Trp76, with its broad indole ring, stood out on this face of the target, a GFA family protein from Pseudomonadota. It lay in a β-strand, as did Ile10, Tyr12, Ile25, Gln55 and Phe86, while Pro51, Glu52 and Gln53 formed a helical turn. The binder was a 117-residue nanobody, numbered sequentially rather than by an antibody scheme. Every structure and every shift in binding described here was computed by a model that assessed predicted interfaces, and none was measured.

Target sequence: MVMSEQESRIWYGSCHCGQVKFTVITVLDKVVQCNCSICSKKGVLHHRVKPEQFQLLQGQEALQLYQFDTKEAKHWFCRHCGIHPFSNPRAAPDMISINVCCLDDFELDMVKPEVIPFDGRNWEAAVAKLNQQLNF

Starting nanobody: QVQLQESGGGLVQPGGSLRLSCAASGSISSFALVGWYRQAPGKQRELVAAIYLLGFLEYADSVKGRFTISRDNAKNTVYLQMNSLKPEDTAVYYCTASRAGEFNLYWGQGTQVTVSS

Here is the predicted structure of the unmutated complex.
Amino acid sequence: MVMSEQESRIWYGSCHCGQVKFTVITVLDKVVQCNCSICSKKGVLHHRVKPEQFQLLQGQEALQLYQFDTKEAKHWFCRHCGIHPFSNPRAAPDMISINVCCLDDFELDMVKPEVIPFDGRNWEAAVAKLNQQLNF
Amino acid sequence: QVQLQESGGGLVQPGGSLRLSCAASGSISSFALVGWYRQAPGKQRELVAAIYLLGFLEYADSVKGRFTISRDNAKNTVYLQMNSLKPEDTAVYYCTASRAGEFNLYWGQGTQVTVSS
């Protein structure tokens, strides 16, 4: 990572229409690129955080839940504009996975996080390796 | 259920001060966010100040240097000290809180602040 101090900061995030707004307090050092069916269609880069790092600021009434298959992952989206700003991932259901493209100041070329590929199509075989990589 | 009750609002002259208090029905040490929003007539509700569990503070640009948010966990109370008040600070002020990992905010009933000459 090229960030000199590696200190947590506040990141502000939103959906496209602006009705959902939130903050994430984190060092944005790693993102996960999952190839599973829903993540491929979202085109999402994930950053996993603990619950105390995330705060919804507005838009509770705009958030809607989508689940499928085993219904273990929770996919939250803005019902007005369709953006998926965050989820509760199957691999860590008590944590929050942030769509970093919804962070207002995020630019991949400026932040340069480590991109960790995850084979979500072979979830059972891949999940232990992912958890180790996120704790590395 | 969390209940929040504001107090300390009122009528004040420009340049004056008020201190808002928000009493919570449960321990606020478990809250990941505590804060204040305000809504003026005909306007959208806006964030005024917040304390995040991890120690970060946030203020709206319009109140920086004039307002100070604080909390006293032993008293389950959140405060907003408002100094150098201006007519544009006139609004209903709402206390808000959220627990870690929740996608909802709890709201108080609001307290009116009126800044008028």
């Amino acid at each position: 990572m090229v960030m000199s101090e590696q200190e947590s900061r506040i990141w502000y995030g939103s959906c496209h229409c602006g009705q959902v707004k939130f903050t994430v307090i984190t060092v944005l050092d790693k993102v996960v690129q999952c190839n599973c069916s829903i993540c491929s269609k979202k085109g999402v880069l994930h950053h996993r955080v603990k619950p105390e790092q995330f705060q919804l600021l507005q838009g509770q009434e705009a958030l809607q839940l989508y689940q499928f298959d085993t219904k273990e992952a929770k996919h939250w989206f803005c019902r007005h504009c369709g953006i998926h700003p965050f989820s509760n991932p199957r691999a860590a259901p008590d944590m929050i996975s942030i769509n970093v493209c919804c962070l207002d100041d995020f630019e991949l070329d400026m932040v340069k996080p480590e991109v960790i590929p995850f084979d979500g199509r072979n979830w059972e075989a891949a999940v232990a390796k992912l958890n180790q990589q996120l704790n590395f | 259920q969390v209940q929040l009750q504001e107090s300390g609002g009122g009528l004040v002259q420009p340049g004056g001060s008020l201190r808002l208090s928000c009493a919570a029905s449960g321990s606020i040490s478990s809250f990941a966010l505590v804060g204040w929003y305000r809504q003026a007539p005909g306007k959208q509700r806006e964030l005024v100040a917040a304390i995040y569990l991890l120690g970060f503070l946030e203020y709206a640009d319009s109140v920086k240097g004039r307002f100070t948010i604080s909390r006293d966990n032993a008293k389950n109370t959140v405060y907003l000290q408002m100094n150098s008040l201006k007519p544009e600070d006139t609004a209903v002020y709402y206390c808000t809180a959220s627990r870690a990992g929740e996608f909802n905010l709890y709201w108080g009933q609001g307290t009116q602040v009126t800044v008028s000459s």

The model could not place the starting nanobody reliably. The first mutant combined L33I in CDR1, F56Y in CDR2 and G101T in CDR3, and ranked lower. Its placement was also uncertain, so contacts could not explain why.

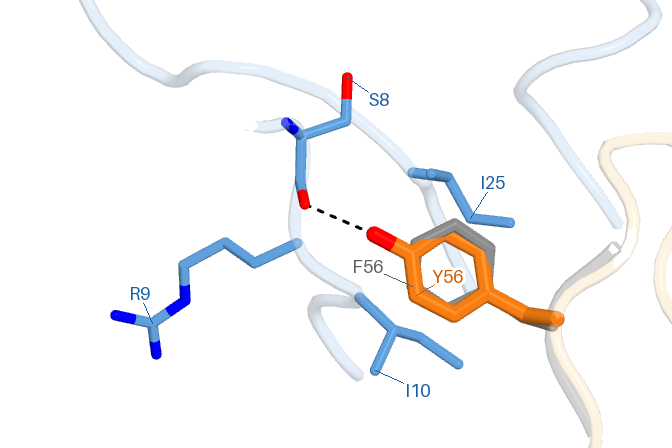
F56Y beside target Ser8, Arg9, Ile10 and Ile25, with the old side chain gray, the new one orange and target residues blue. Throughout, dashed lines are the polar contacts of just the one model drawn; the description keeps to bonds found in a majority of the models.

F103V, in CDR3, also ranked below the start. Trading an aromatic ring for a small branched side chain left the binding mode unresolved.

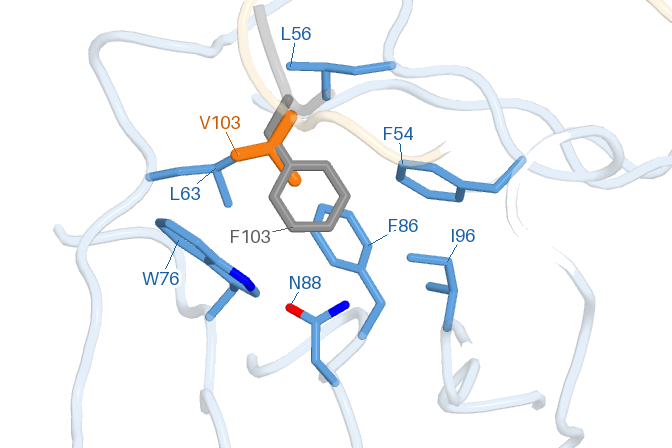
F103V with target Phe54, Leu56, Trp76 and Phe86.

With F56L, G101I and F103T together, predicted binding was weaker. Two rings and a flexible glycine were gone, but no dependable interface emerged to interpret.

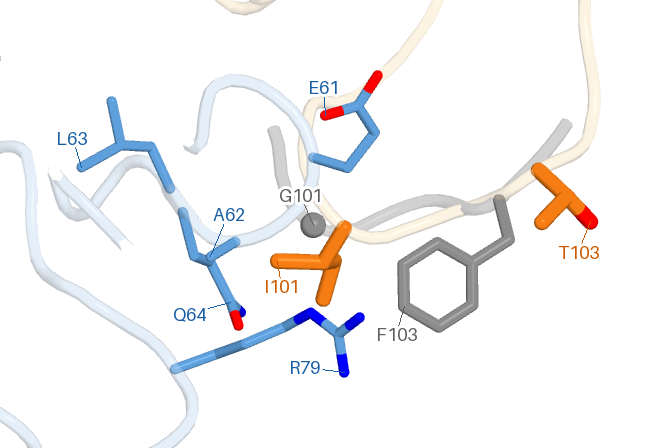
F103T and G101I near target Glu61, Leu63 and Arg79, with the old binder overlaid on the new pose.

G101A alone ranked lower. The added methyl would restrict the CDR3 backbone, although the complex was too uncertain to show whether that mattered.

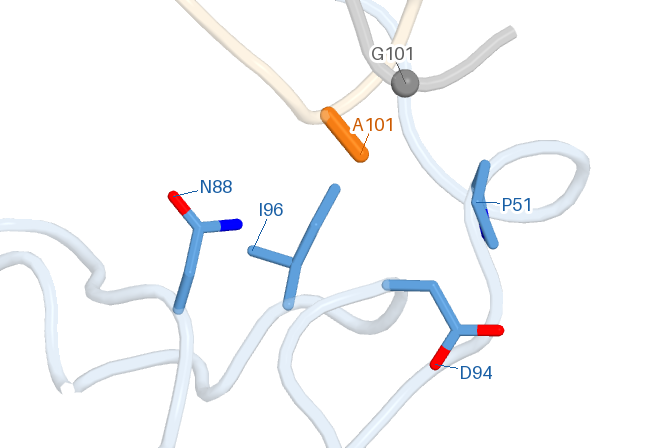
G101A with target Pro51, Asn88, Asp94 and Ile96.

R99D, A100D and F103M gave weaker predicted binding. This more acidic CDR3 found no settled position either, and the starting sequence remained the current lead.

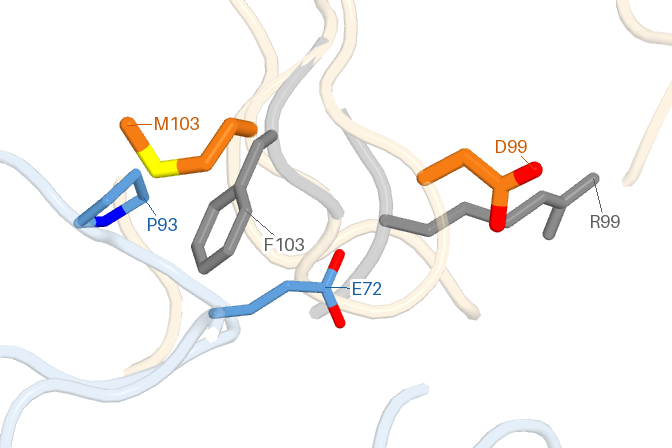
F103M and R99D near target Glu72 and Pro93, with the old binder overlaid on the new pose.

E58D, in CDR2, ranked far higher and became the current lead. The nanobody now docked convincingly, with its Asp58 against target Ile10 and Tyr12 and hydrogen-bonded to the tyrosine. Aspartate keeps glutamate's charge on a side chain one methylene shorter, so reach and reduced flexibility were the likely reasons.

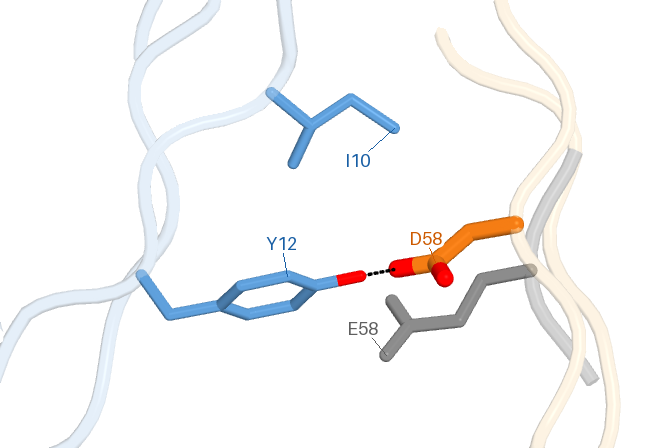
E58D with target Ile10 and Tyr12.

Y52L in CDR2, paired with F103L, strengthened predicted binding, and both were carried forward. Binder Tyr52 had covered target Ile10, Thr23, Ile25 and Gln55, whereas leucine met only Tyr12. At binder position 103, leucine kept the phenylalanine's contacts with target Phe54, Trp76 and Phe86 and added Leu56 and Leu63, though a backbone hydrogen bond to Gln60 disappeared. A flexible aliphatic group may have fitted this hydrophobic patch more closely, but the two changes were not separated, and neighboring contacts shifted too.

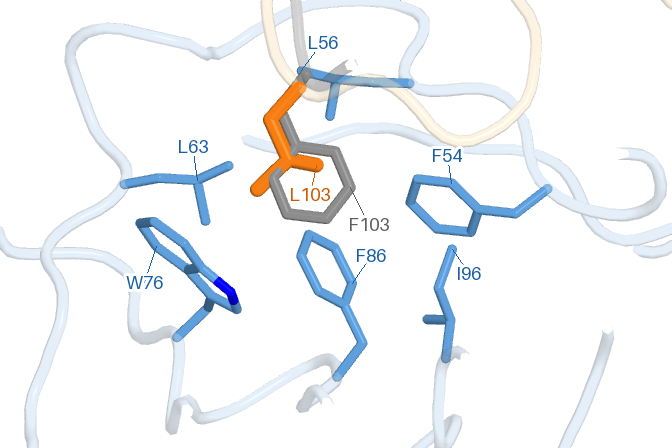
F103L with target Phe54, Leu56, Leu63, Trp76 and Phe86.

A100P, in CDR3, ranked lower than the current lead. Proline still lay against target Glu52, but alanine's backbone hydrogen bond to target Gln55 was lost, as might be expected of a residue with no amide hydrogen. A new bond from the backbone of binder Leu33 to Gln55 apparently did not compensate.

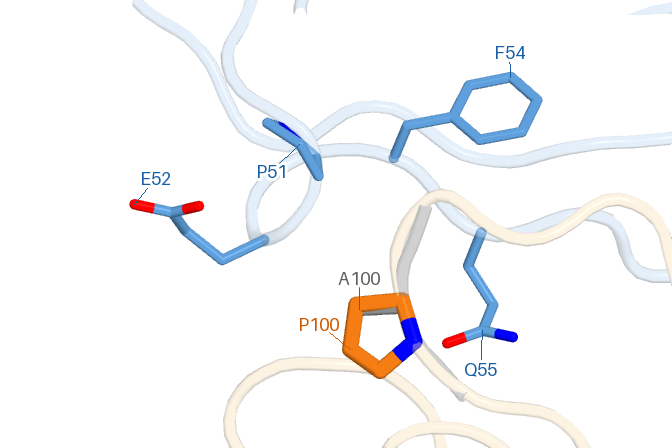
A100P with target Pro51, Glu52, Phe54 and Gln55.

Combining L52Y, L53K and A100P gave stronger predicted binding, and this mutant became the current lead. The restored binder Tyr52 again spanned target Ile10, Thr23, Ile25 and Gln55, now with a hydrogen bond to Thr23. Binder Lys53 gave up leucine's contacts with target Ile25, Gln53, Phe54 and Gln55 to lie against Glu52, a plausible charge match. Binder position 100 moved from target Glu52 to Pro51, and framework Leu47 reached target Leu57. Backbone hydrogen bonds from binder positions 100 and 101 were lost. Since proline alone had ranked lower, the gain probably came from the CDR2 changes or from the combination.

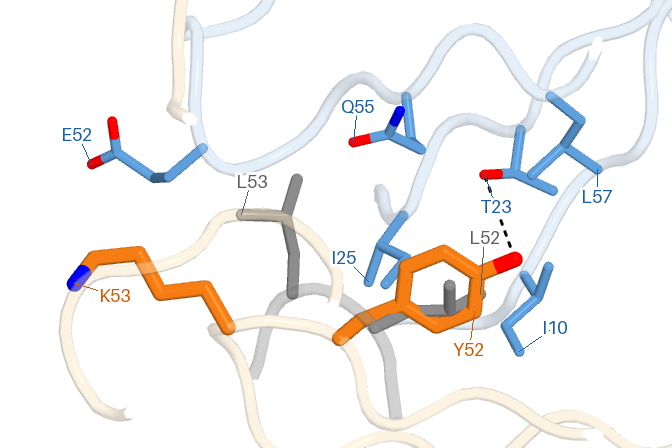
L52Y and L53K with target Ile10, Thr23, Ile25, Glu52 and Gln55, with the old binder overlaid on the new pose.

Predicted binding weakened with G101Y. Glycine had only grazed target Pro51 and the tyrosine rested against it, but binder Leu103 lost touch with target Phe86. Every mutant replacing this glycine had ranked lower, suggesting that the loop needed its flexibility or small size.

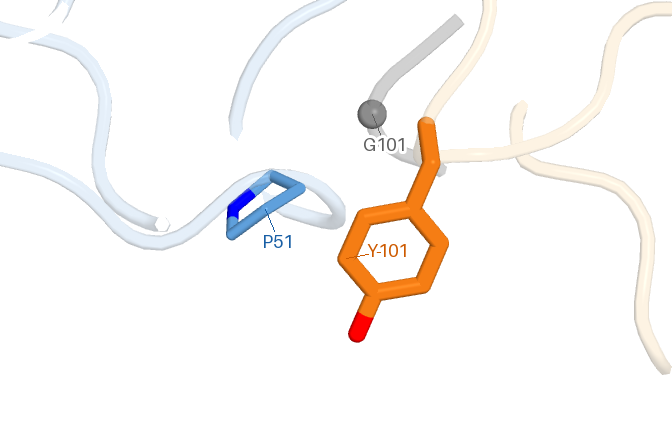
G101Y with target Pro51.

F56W with P100A ranked far lower. The tryptophan kept binder Phe56's contacts with target Ser8, Ile10 and Ile25 and added Arg9, while alanine stayed on target Pro51. However, binder Leu47 left target Leu57, and binder Lys53 left Glu52. The larger ring or the looser loop could have shifted the nanobody.

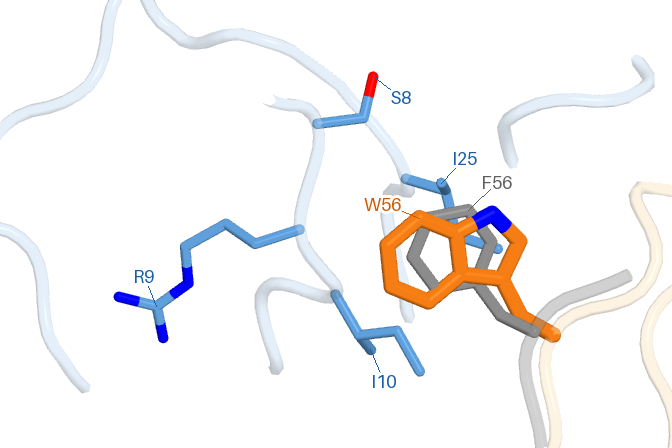
F56W with target Ser8, Arg9, Ile10 and Ile25.

L57Y in CDR2, together with S98Y and L103A in CDR3, made predicted binding far weaker, and the model could no longer place the nanobody. Binder Leu57 had only brushed target Ile10, but binder Ser98 had hydrogen-bonded to Gln55, and Leu103 had sat against target Leu56, Trp76 and Phe86. Losing that hydrophobic bulk or crowding Gln55 were both plausible causes.

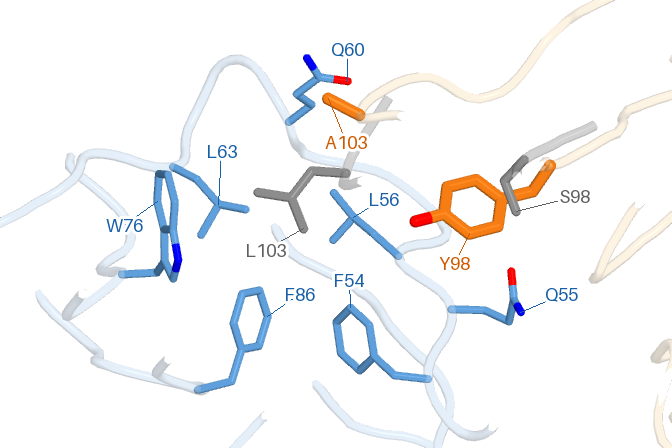
L103A and S98Y with target Gln55, Leu56, Trp76 and Phe86.

L105V, in CDR3, ranked far lower. Leucine had merely skimmed target Gln55, Leu56, Leu57 and Gln60, whereas valine pressed against both leucines and made a backbone hydrogen bond to Gln60. Elsewhere, binder Leu47, Lys53 and Asp58 lost their packing against target Leu57, Glu52 and Tyr12, respectively. A closer local fit seemed to have come at the expense of the wider interface.

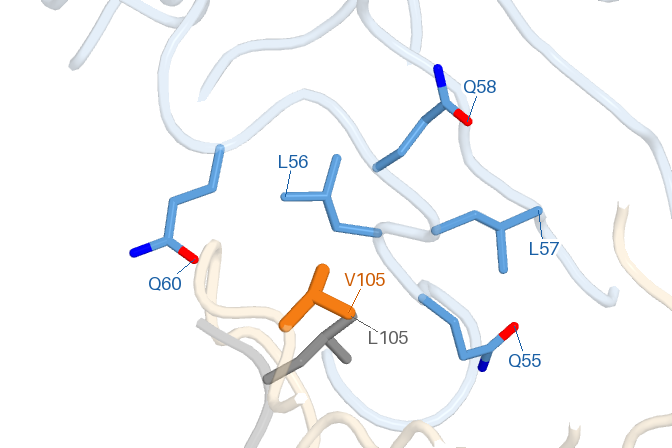
L105V with target Gln55, Leu56, Leu57 and Gln60.

For S98I with L103Y, predicted binding was weaker. Isoleucine touched target Gln55 but could not reproduce serine's hydrogen bond. Tyrosine kept target Trp76 and Phe86, exchanged Leu56 for Phe54, and hydrogen-bonded to Asn88 and, through its backbone, to Gln60. Binder Leu47 again slipped off target Leu57. The new polar contacts apparently did not offset these losses, though neither change could be blamed alone.

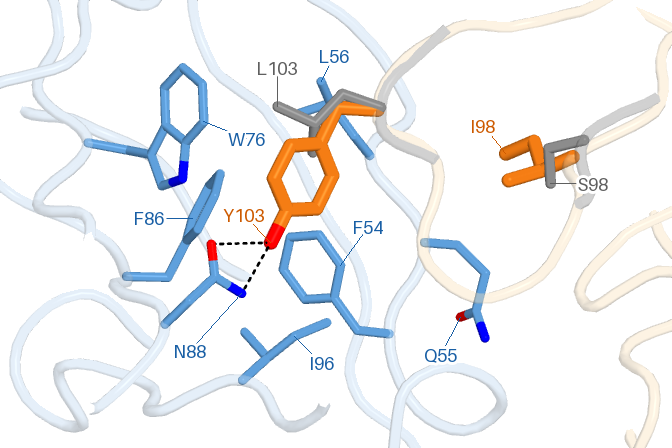
L103Y and S98I with target Phe54, Gln55, Trp76, Phe86 and Asn88.

Y52F ranked lower. The ring still covered target Ile10, Thr23, Ile25 and Gln55, but the hydrogen bond to Thr23 vanished, and binder Asp58 drew away from Ile10. Because only a hydroxyl had been removed, this argued for a real contribution from that group.

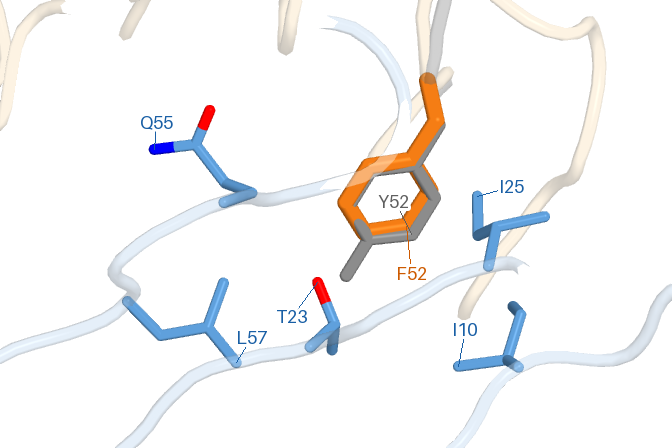
Y52F with target Ile10, Thr23, Ile25 and Gln55.

The best design overall therefore carried L53K, E58D, A100P and F103L, with Tyr52 restored. It ranked far higher than the start, and its interface was predicted with confidence.

Final nanobody: QVQLQESGGGLVQPGGSLRLSCAASGSISSFALVGWYRQAPGKQRELVAAIYKLGFLDYADSVKGRFTISRDNAKNTVYLQMNSLKPEDTAVYYCTASRPGELNLYWGQGTQVTVSS

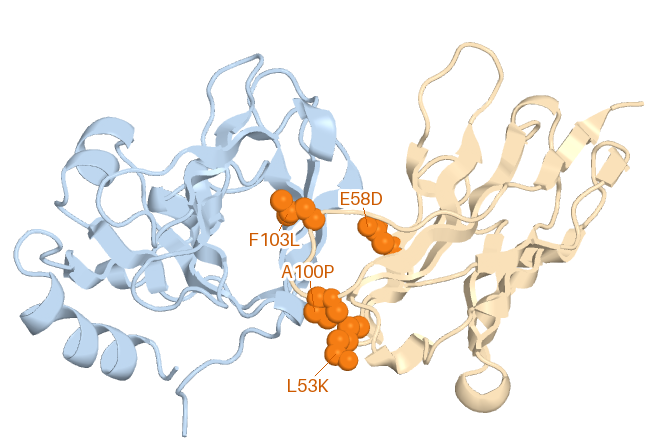
The whole final complex, with the target pale blue, the binder pale orange and side chains differing from the start as orange spheres.

The predictions favored a short acidic side chain at binder position 58, bonded to target Tyr12, and a tyrosine at 52, with its ring over target Ile10 and Ile25 and its hydroxyl available to Thr23. Binder Phe56 covered the same isoleucines, and framework Tyr37 and Leu47 held target Leu57 through a hydrogen bond to its backbone and hydrophobic contact. Less certainly, since they were tested in combinations, the predictions favored a medium-sized aliphatic residue at 103 against target Trp76 and Phe86, a small polar one at 98 for Gln55, and lysine at 53 beside Glu52. Proline at 100 appeared in a higher-ranking design only alongside Tyr52 and Lys53. The things to avoid were replacing binder Gly101, shortening Leu105, removing the Tyr52 hydroxyl and, more tentatively, enlarging Phe56 or Ser98. Extra local contacts were repeatedly not enough when packing elsewhere in the modelled interface was lost.